The target was a bacterial polymerase beta nucleotidyltransferase domain-containing protein.

Target sequence: MVDKKIVAKVKFFIHKLEKSGLDISSAYFYGSCVSGNAKSHSDIDVAIISKGFTGDIAKDIKTILPALKEADSKIETVRFRPDDFRDENPLVWEIKNKGVRVF

Starting nanobody, numbered sequentially along the chain: EVQLVESGGGLVQAGGSLRLSCAASGSISGVRMMGWYRQAPGKQRVVVASIRPDGSTLYSNSVKGRFTISRDNAKNTVYLQMNSLKPEDTAVYYCWLMDSKQLFYWGQGTQVTVSS

Here is the predicted structure of the unmutated complex.
């Protein structure tokens, strides 16, 4: 179960992204915050699925950067187009099996 | 720049066991995950198992209880112990690694053939 303070931080981030015009299909916590191994200094791993992403890491980071700066610098994102959110990708597979949906 | 070399594949009868090894070398920017996937001829590749540096693991439902993934962090080596093998486990098994920058690397694969 993900810490309520972390959930609130990520929900704020996601709402800022939506406010900026990004069409978000879904979002998930994954990694250490869902495995119970998170520490106070650990990154908050969030997967974001949106048709608004291009699949180019640099461009897609630039798209989310303003909202990220307003939220929490410990939020680490991975971004997927819906077509790329498939089990052949080992990270997607982990997210679908262990992740916790936040959006 | 990152190289992954798999070994340990082969031909085995159903019910048998094999142990796969995968050694990573080169300029690795930290390891976030390692694991295995497999691909049977003409089919999509599927993830078999993953392991993180903290030792946490995840298995596909088709191999739970039969396969065990483990790692030696000092050598950047991951292993897959495959027990109670079935003909449907026949595939090329590939090691994969995700680094700290979320880049994926794949090996050349090792063939596992399980005869009935």
């Amino acid at each position: 179960m993900v810490d309520k303070k972390i959930v609130a931080k990520v929900k704020f981030f996601i709402h800022k992204l939506e406010k900026s015009g990004l069409d978000i299909s879904s979002a998930y916590f994954y990694g250490s915050c869902v495995s119970g191994n998170a520490k106070s200094h650990s990154d908050i791993d969030v997967a974001i699925i949106s048709k608004g992403f291009t699949g180019d890491i640099a461009k897609d980071i630039k798209t989310i950067l303003p909202a990220l700066k307003e939220a929490d610098s410990k939020i680490e994102t991975v971004r997927f187009r819906p077509d790329d959110f498939r089990d052949e990708n080992p990270l997607v597979w982990e997210i679908k099996n262990k992740g916790v949906r936040v959006f | 720049e990152v190289q992954l070399v798999e070994s340990g594949g082969g031909l085995v009868q159903a019910g048998g066991s094999l142990r796969l090894s995968c050694a990573a070398s080169g300029s690795i920017s930290g390891v976030r995950m390692m694991g295995w996937y497999r691909q049977a001829p003409g089919k999509q590749r599927v993830v078999v198992a993953s392991i993180r540096p903290d030792g946490s693991t995840l298995y596909s439902n088709s191999v739970k209880g039969r396969f065990t993934i483990s790692r030696d962090n000092a050598k950047n080596t991951v292993y897959l112990q495959m027990n109670s093998l079935k003909p449907e486990d026949t595939a090329v098994y590939y090691c994969w690694l995700m680094d700290s920058k979320q880049l994926f690397y794949w090996g050349q694969g090792t063939q596992v053939t399980v005869s009935s």

All structures and binding outcomes here were computed, not measured.

## Step 1: Position 54

The aspartate 54 to glutamate variant was predicted to bind about as well as the parent sequence, which stayed in place. In the binder's CDR2, Asp54 had hydrogen-bonded to target Asn37, whereas the longer glutamate simply rested against it. That bond apparently mattered little at this stage.

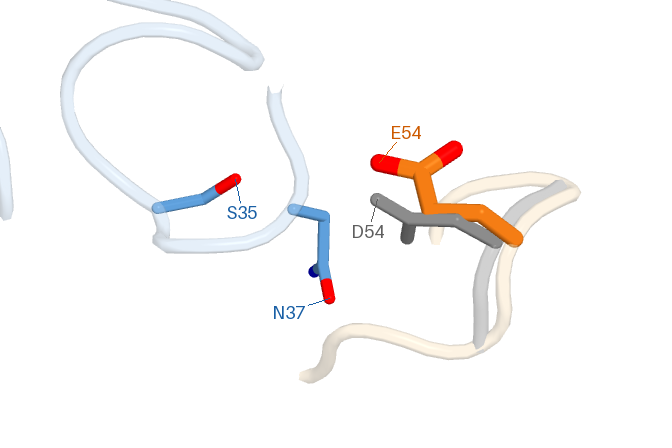
Aspartate 54 to glutamate near target Ser35 and Asn37, with the old side chain gray, the new one orange and target residues blue. These views use one predicted model apiece and draw its polar contacts as dashes; the discussion ignores those that don't recur across predictions.

## Step 2: Position 96

With tryptophan 96 changed to leucine, predicted binding seemed weaker than for the parent sequence. Trp96, in CDR3, had lain against target Pro90, and the variant could not be placed reliably. Proline rings stack well on aromatic faces, which leucine lacks.

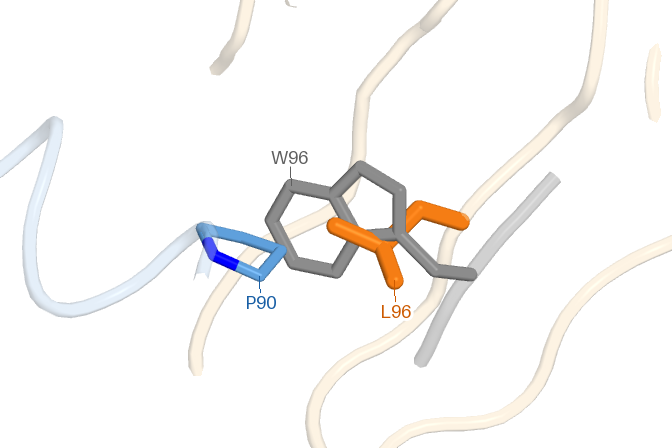
Tryptophan 96 to leucine beside target Pro90.

## Step 3: Position 52

Owing to arginine 52 to leucine, the modelled complex strengthened, and this became the parent sequence. The CDR2 arginine had formed a salt bridge with target Glu94, which leucine only grazed. However, binder Ser50 gained a hydrogen bond to Glu94, so removing the long arginine may have let a neighbour reach the carboxylate.

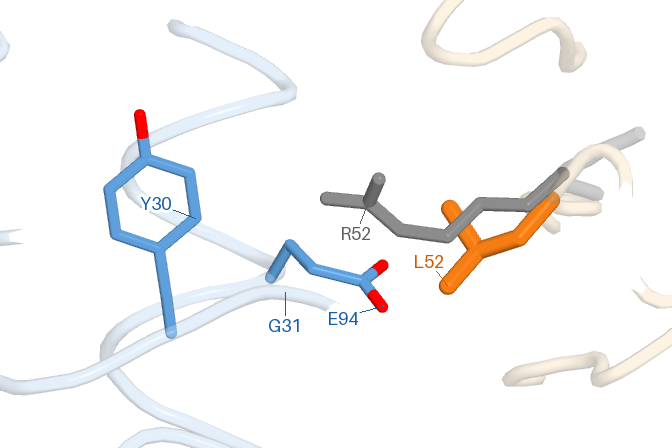
Arginine 52 to leucine with target Tyr30, Gly31 and Glu94.

## Step 4: Position 50

When serine 50 to arginine was introduced, the predicted verdict was improvement, and the substitution was kept. In place of serine's hydrogen bond, this CDR2 arginine formed a salt bridge with target Glu94 and leaned on target Trp93. Binder Gln102 also gained a hydrogen bond to target Tyr30.

The charge pairing probably outweighed the losses: binder Asp54, Thr57 and Leu58 let go of target Asn37, Lys98 and Glu94, respectively.

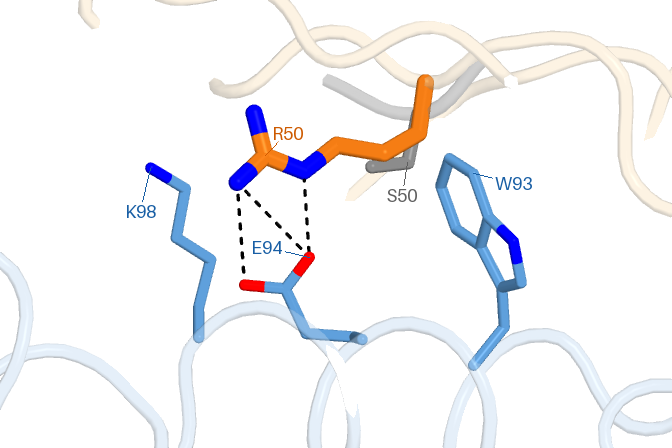
Serine 50 to arginine with target Trp93, Glu94 and Lys98.

## Step 5: Position 57

The threonine 57 to glutamate variant was expected to bind more tightly than the parent sequence and replaced it. Thr57, in CDR2, had no consistent partner by then, and glutamate merely brushed target Asn37, so local contacts did not explain the gain.

The nanobody did settle differently. Its Arg32 gained hydrogen bonds to target Tyr30 and the Thr77 backbone, and its Leu52 met target Gly31. Meanwhile, binder Met33 left target Glu94, and binder Arg50 and Leu58 left target Trp93. The benefit may have come from this new seating.

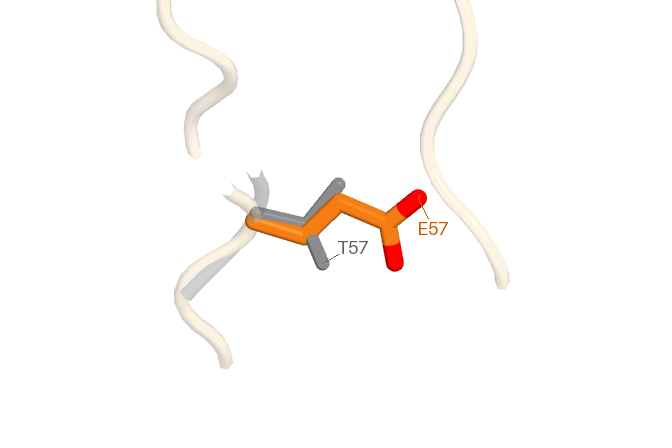
Threonine 57 to glutamate, with the old binder overlaid on the new pose and no target residue near enough to draw.

## Step 6: Position 33

Predicted binding for methionine 33 to arginine came out far below that of the parent sequence. Met33, in CDR1, had touched target Leu91. Arginine kept that contact, reached target Tyr30 and formed a salt bridge with target Glu94.

Next door, binder Arg32 traded its hydrogen bonds to target Tyr30 and Thr77 for a salt bridge with target Glu76, and binder Asp54 lost its bond to target Ser32. The added charge pairs apparently could not make up for disturbing that network.

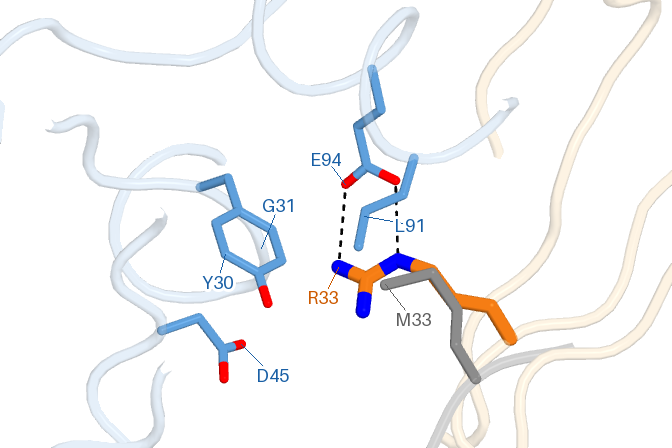
Methionine 33 to arginine among target Tyr30, Gly31, Asp45, Leu91 and Glu94.

## Step 7: Position 102

Changing glutamine 102 to tyrosine greatly weakened the modelled complex. The CDR3 glutamine had rested on target Val78 and hydrogen-bonded to the backbone and side chain of target Arg79. Tyrosine lay against target Tyr30 instead, the binder moved, and its Arg32 lost its hydrogen bonds. A slim amide that both donates and accepts hydrogen bonds probably suited this strand better than a ring.

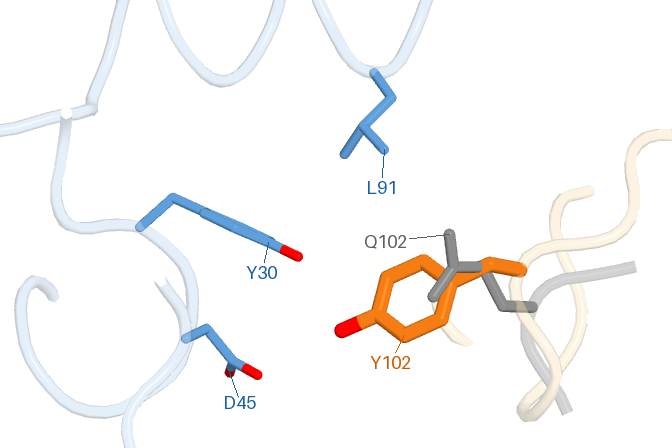
Glutamine 102 to tyrosine near target Tyr30, Asp45 and Leu91, with the old binder overlaid on the new pose.

## Step 8: Position 50

When arginine 50 was returned to serine, the predicted verdict was severe impairment. The salt bridge with target Glu94 became a hydrogen bond, and binder Arg32 and Arg45 lost their hydrogen bonds to the target. As in step 4, a long, positive side chain looked the better partner for this glutamate.

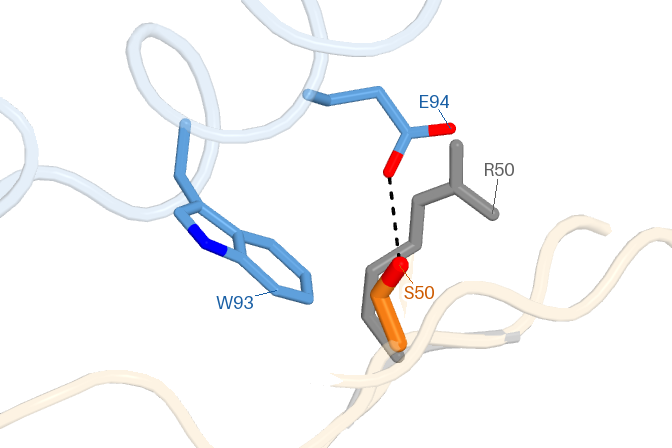
Arginine 50 to serine near target Trp93 and Glu94, with the old binder overlaid on the new pose.

## Step 9: Position 104

The phenylalanine 104 to leucine variant was predicted to bind less tightly than the parent sequence. Phe104, in CDR3, had covered target Asn89 and Leu91, while leucine touched target Pro90. The binder shifted, its Met33 left target Leu91, and its Arg32 lost its hydrogen bonds. Leucine was still hydrophobic but probably could not fill the ring's space.

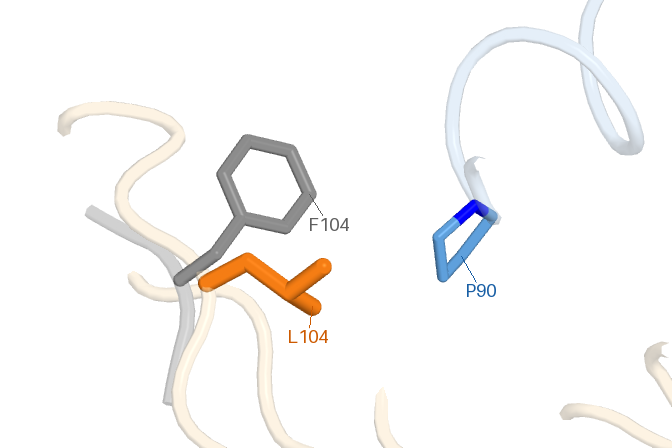
Phenylalanine 104 to leucine beside target Pro90, with the old binder overlaid on the new pose.

## Step 10: Position 58

For leucine 58 to isoleucine, computed binding seemed much weaker than for the parent sequence. The CDR2 leucine had nestled against Glu94 and Lys98 on a target helix, and the variant gave no dependable arrangement. These side chains are isomers, so branching closer to the backbone may have spoiled the fit.

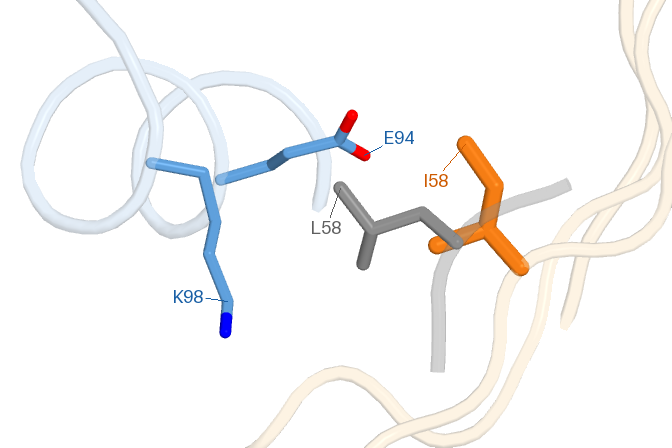
Leucine 58 to isoleucine beside target Glu94 and Lys98.

## Step 11: Position 54

Owing to aspartate 54 to glutamine, the modelled complex weakened sharply. Asp54 by now hydrogen-bonded to target Ser32 and Ser42 and, through a backbone bond, to target Lys39. Glutamine held no lasting contact, and the binder moved, losing its Arg32 bonds and the Leu52 contact with target Gly31.

A short carboxylate likely suited those serine hydroxyls. The longer glutamate had been tolerated in step 1, but that was before this network formed.

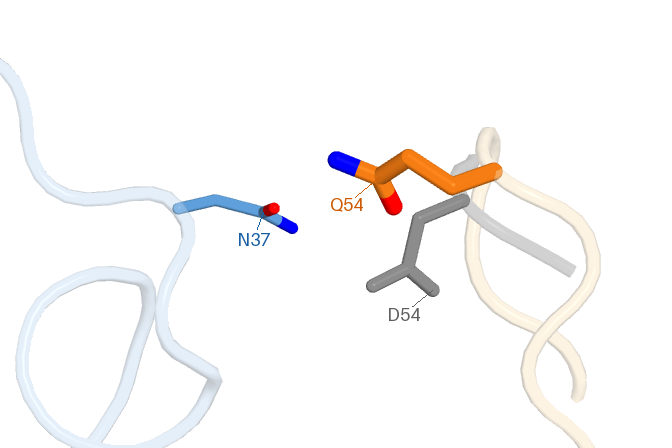
Aspartate 54 to glutamine near target Asn37, with the old binder overlaid on the new pose.

## Step 12: Position 96

With tryptophan 96 to serine introduced, the prediction was a major impairment. No trustworthy placement emerged to replace the one with Trp96 against target Pro90. Together with the leucine result, this suggested that the proline needed a broad ring over it.

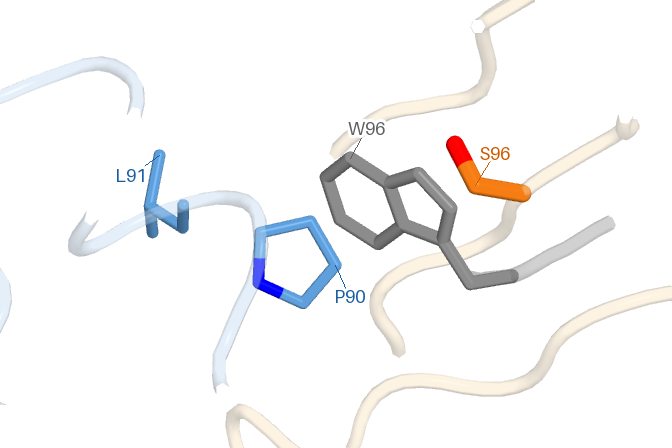
Tryptophan 96 to serine near target Pro90 and Leu91.

## Step 13: Position 104

The phenylalanine 104 to asparagine variant was expected to bind far less tightly than the parent sequence. The ring had contacted target Asn89 and Leu91, whereas the variant's position on the target was uncertain. Asparagine is small and polar, and presumably gave up the hydrophobic character that leucine had retained.

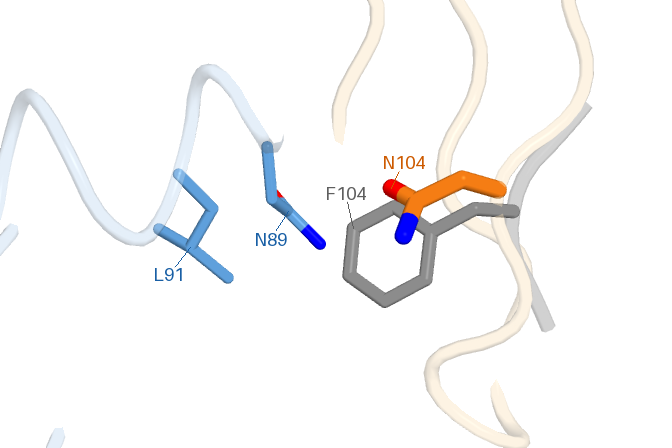
Phenylalanine 104 to asparagine near target Asn89 and Leu91, with the variant overlaid on the earlier pose.

## Step 14: Position 32

Predicted binding after arginine 32 to leucine fell far short of the parent sequence. This CDR1 arginine had hydrogen-bonded to target Tyr30 and the Thr77 backbone, and without it no convincing complex formed. Leucine's side chain cannot donate hydrogen bonds, so an anchor was probably lost.

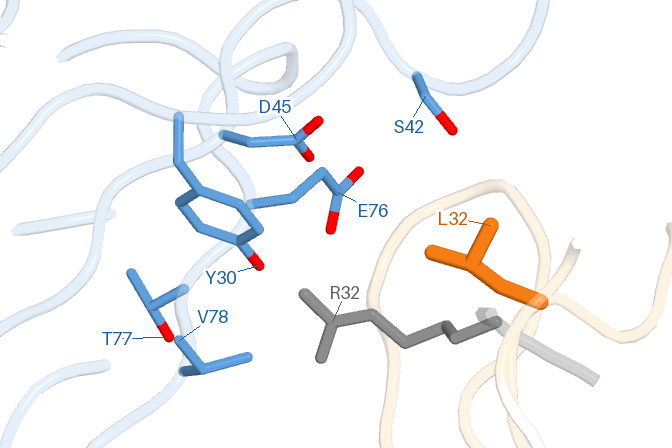
Arginine 32 to leucine among target Tyr30, Ser42, Asp45, Glu76, Thr77 and Val78.

## Step 15: Position 56

With serine 56 changed to glycine, the modelled complex weakened. Ser56, in CDR2, had touched target Ser32 and hydrogen-bonded to target Ser35, while glycine kept no regular contact. Binder Asp54 also lost its bonds to target Lys39 and Ser42, suggesting that the serine helped steady the loop.

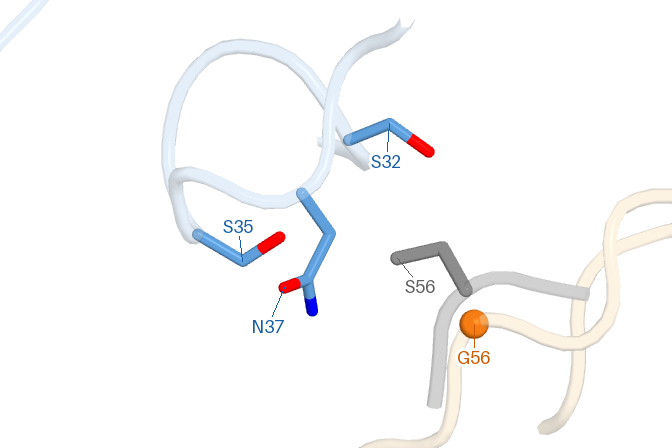
Serine 56 to glycine near target Ser32, Ser35 and Asn37.

## Step 16: Position 52

When leucine 52 to alanine was introduced, the predicted verdict was a large impairment. Leu52 had fitted against target Gly31 and Ser32, and the variant could not be positioned with confidence. Glycine leaves the target backbone exposed, and alanine was probably too short to cover it.

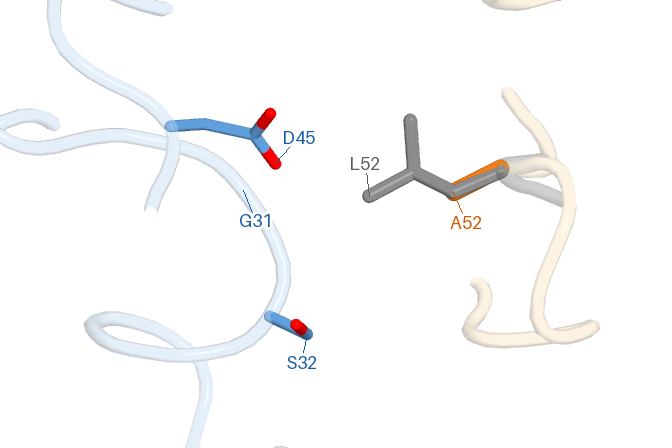
Leucine 52 to alanine near target Gly31, Ser32 and Asp45, with the variant overlaid on the earlier pose.

## Step 17: Position 50

The arginine 50 to tyrosine variant was predicted to bind much less tightly than the parent sequence. Tyrosine could not reproduce the salt bridge with target Glu94, and no reliable binding mode appeared. Since both a small and a large uncharged residue trailed arginine, charge likely mattered more than bulk.

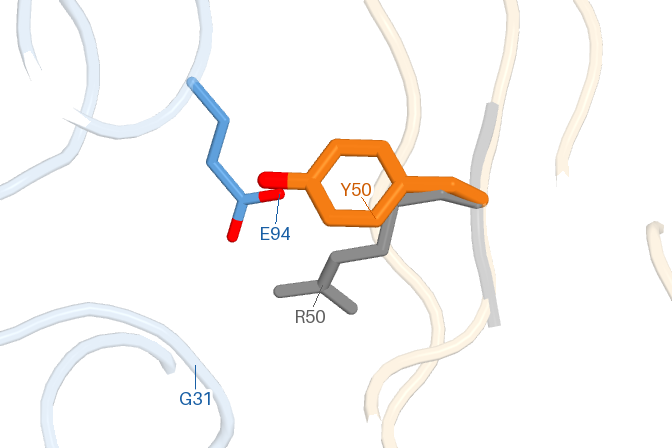
Arginine 50 to tyrosine near target Gly31 and Glu94, with the variant overlaid on the earlier pose.

## Step 18: Position 52

Computed binding for leucine 52 to methionine seemed lower than for the parent sequence. Methionine did not hold leucine's contacts with target Gly31 and Ser32, or settle on any others. Taken with arginine and alanine, this pointed to a preference for a compact, branched, medium-sized hydrophobe.

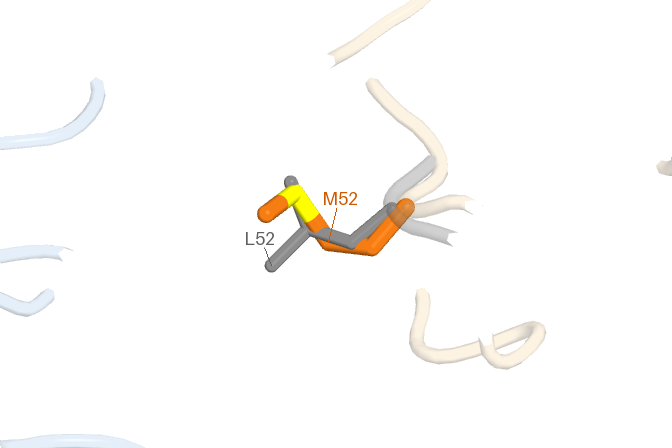
Leucine 52 to methionine, with the old binder overlaid on the new pose and no target residue near enough to draw.

## Step 19: Position 104

Owing to phenylalanine 104 to tyrosine, the modelled complex weakened greatly. Phenylalanine had sat against target Asn89 and Leu91, but the variant found no well-defined placement. The added hydroxyl may have been crowded or buried without a partner. With leucine and asparagine also faring worse, the site appeared to favor a purely nonpolar ring.

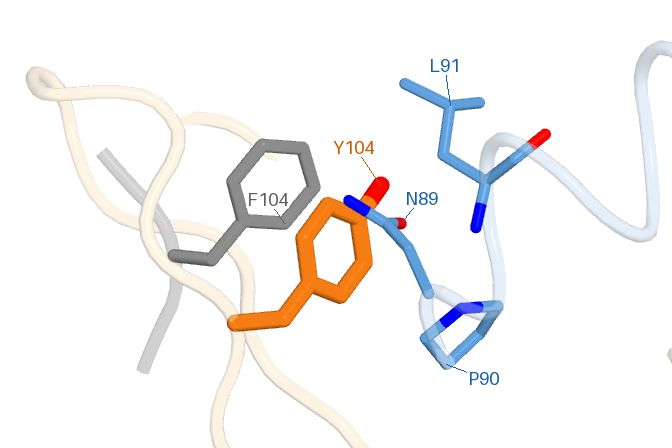
Phenylalanine 104 to tyrosine beside target Asn89, Pro90 and Leu91.

## The final design

The best design came from step 5 and carried arginine 52 to leucine, serine 50 to arginine and threonine 57 to glutamate. It was predicted to bind far better than the starting nanobody, although its modelled interface was only moderately certain.

Final sequence: EVQLVESGGGLVQAGGSLRLSCAASGSISGVRMMGWYRQAPGKQRVVVARILPDGSELYSNSVKGRFTISRDNAKNTVYLQMNSLKPEDTAVYYCWLMDSKQLFYWGQGTQVTVSS

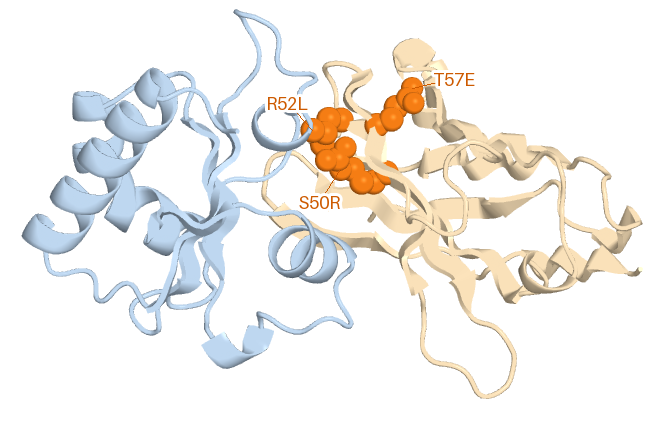
The final complex, with the target pale blue, the binder pale orange and the side chains that differ from the start as orange spheres.

## What the target wanted

The predictions favored hydrophobic cover over target Pro90 and Leu91, with tryptophan at binder position 96 and phenylalanine at 104, alongside Met33. They favored arginine at binder position 50 to pair with target Glu94, and leucines at 52 and 58 to fit target Gly31 and Ser32 and the Glu94 to Lys98 helix, respectively.

Polar anchors completed the interface: binder Arg32 for target Tyr30 and Thr77, binder Gln102 for target Arg79, and binder Asp54 and Ser56 for target Ser32, Ser35 and Ser42. Glutamate was favored at binder position 57, apparently indirectly.

On the binder, the predictions argued against shrinking the aromatic residues, adding polarity at 104, reshaping either leucine, replacing the polar anchors, or putting arginine at 33 or 52. A salt bridge to target Glu94 was not enough in itself: it was favored from position 50, but variants that made it from 33 or 52 fared worse than their uncharged counterparts.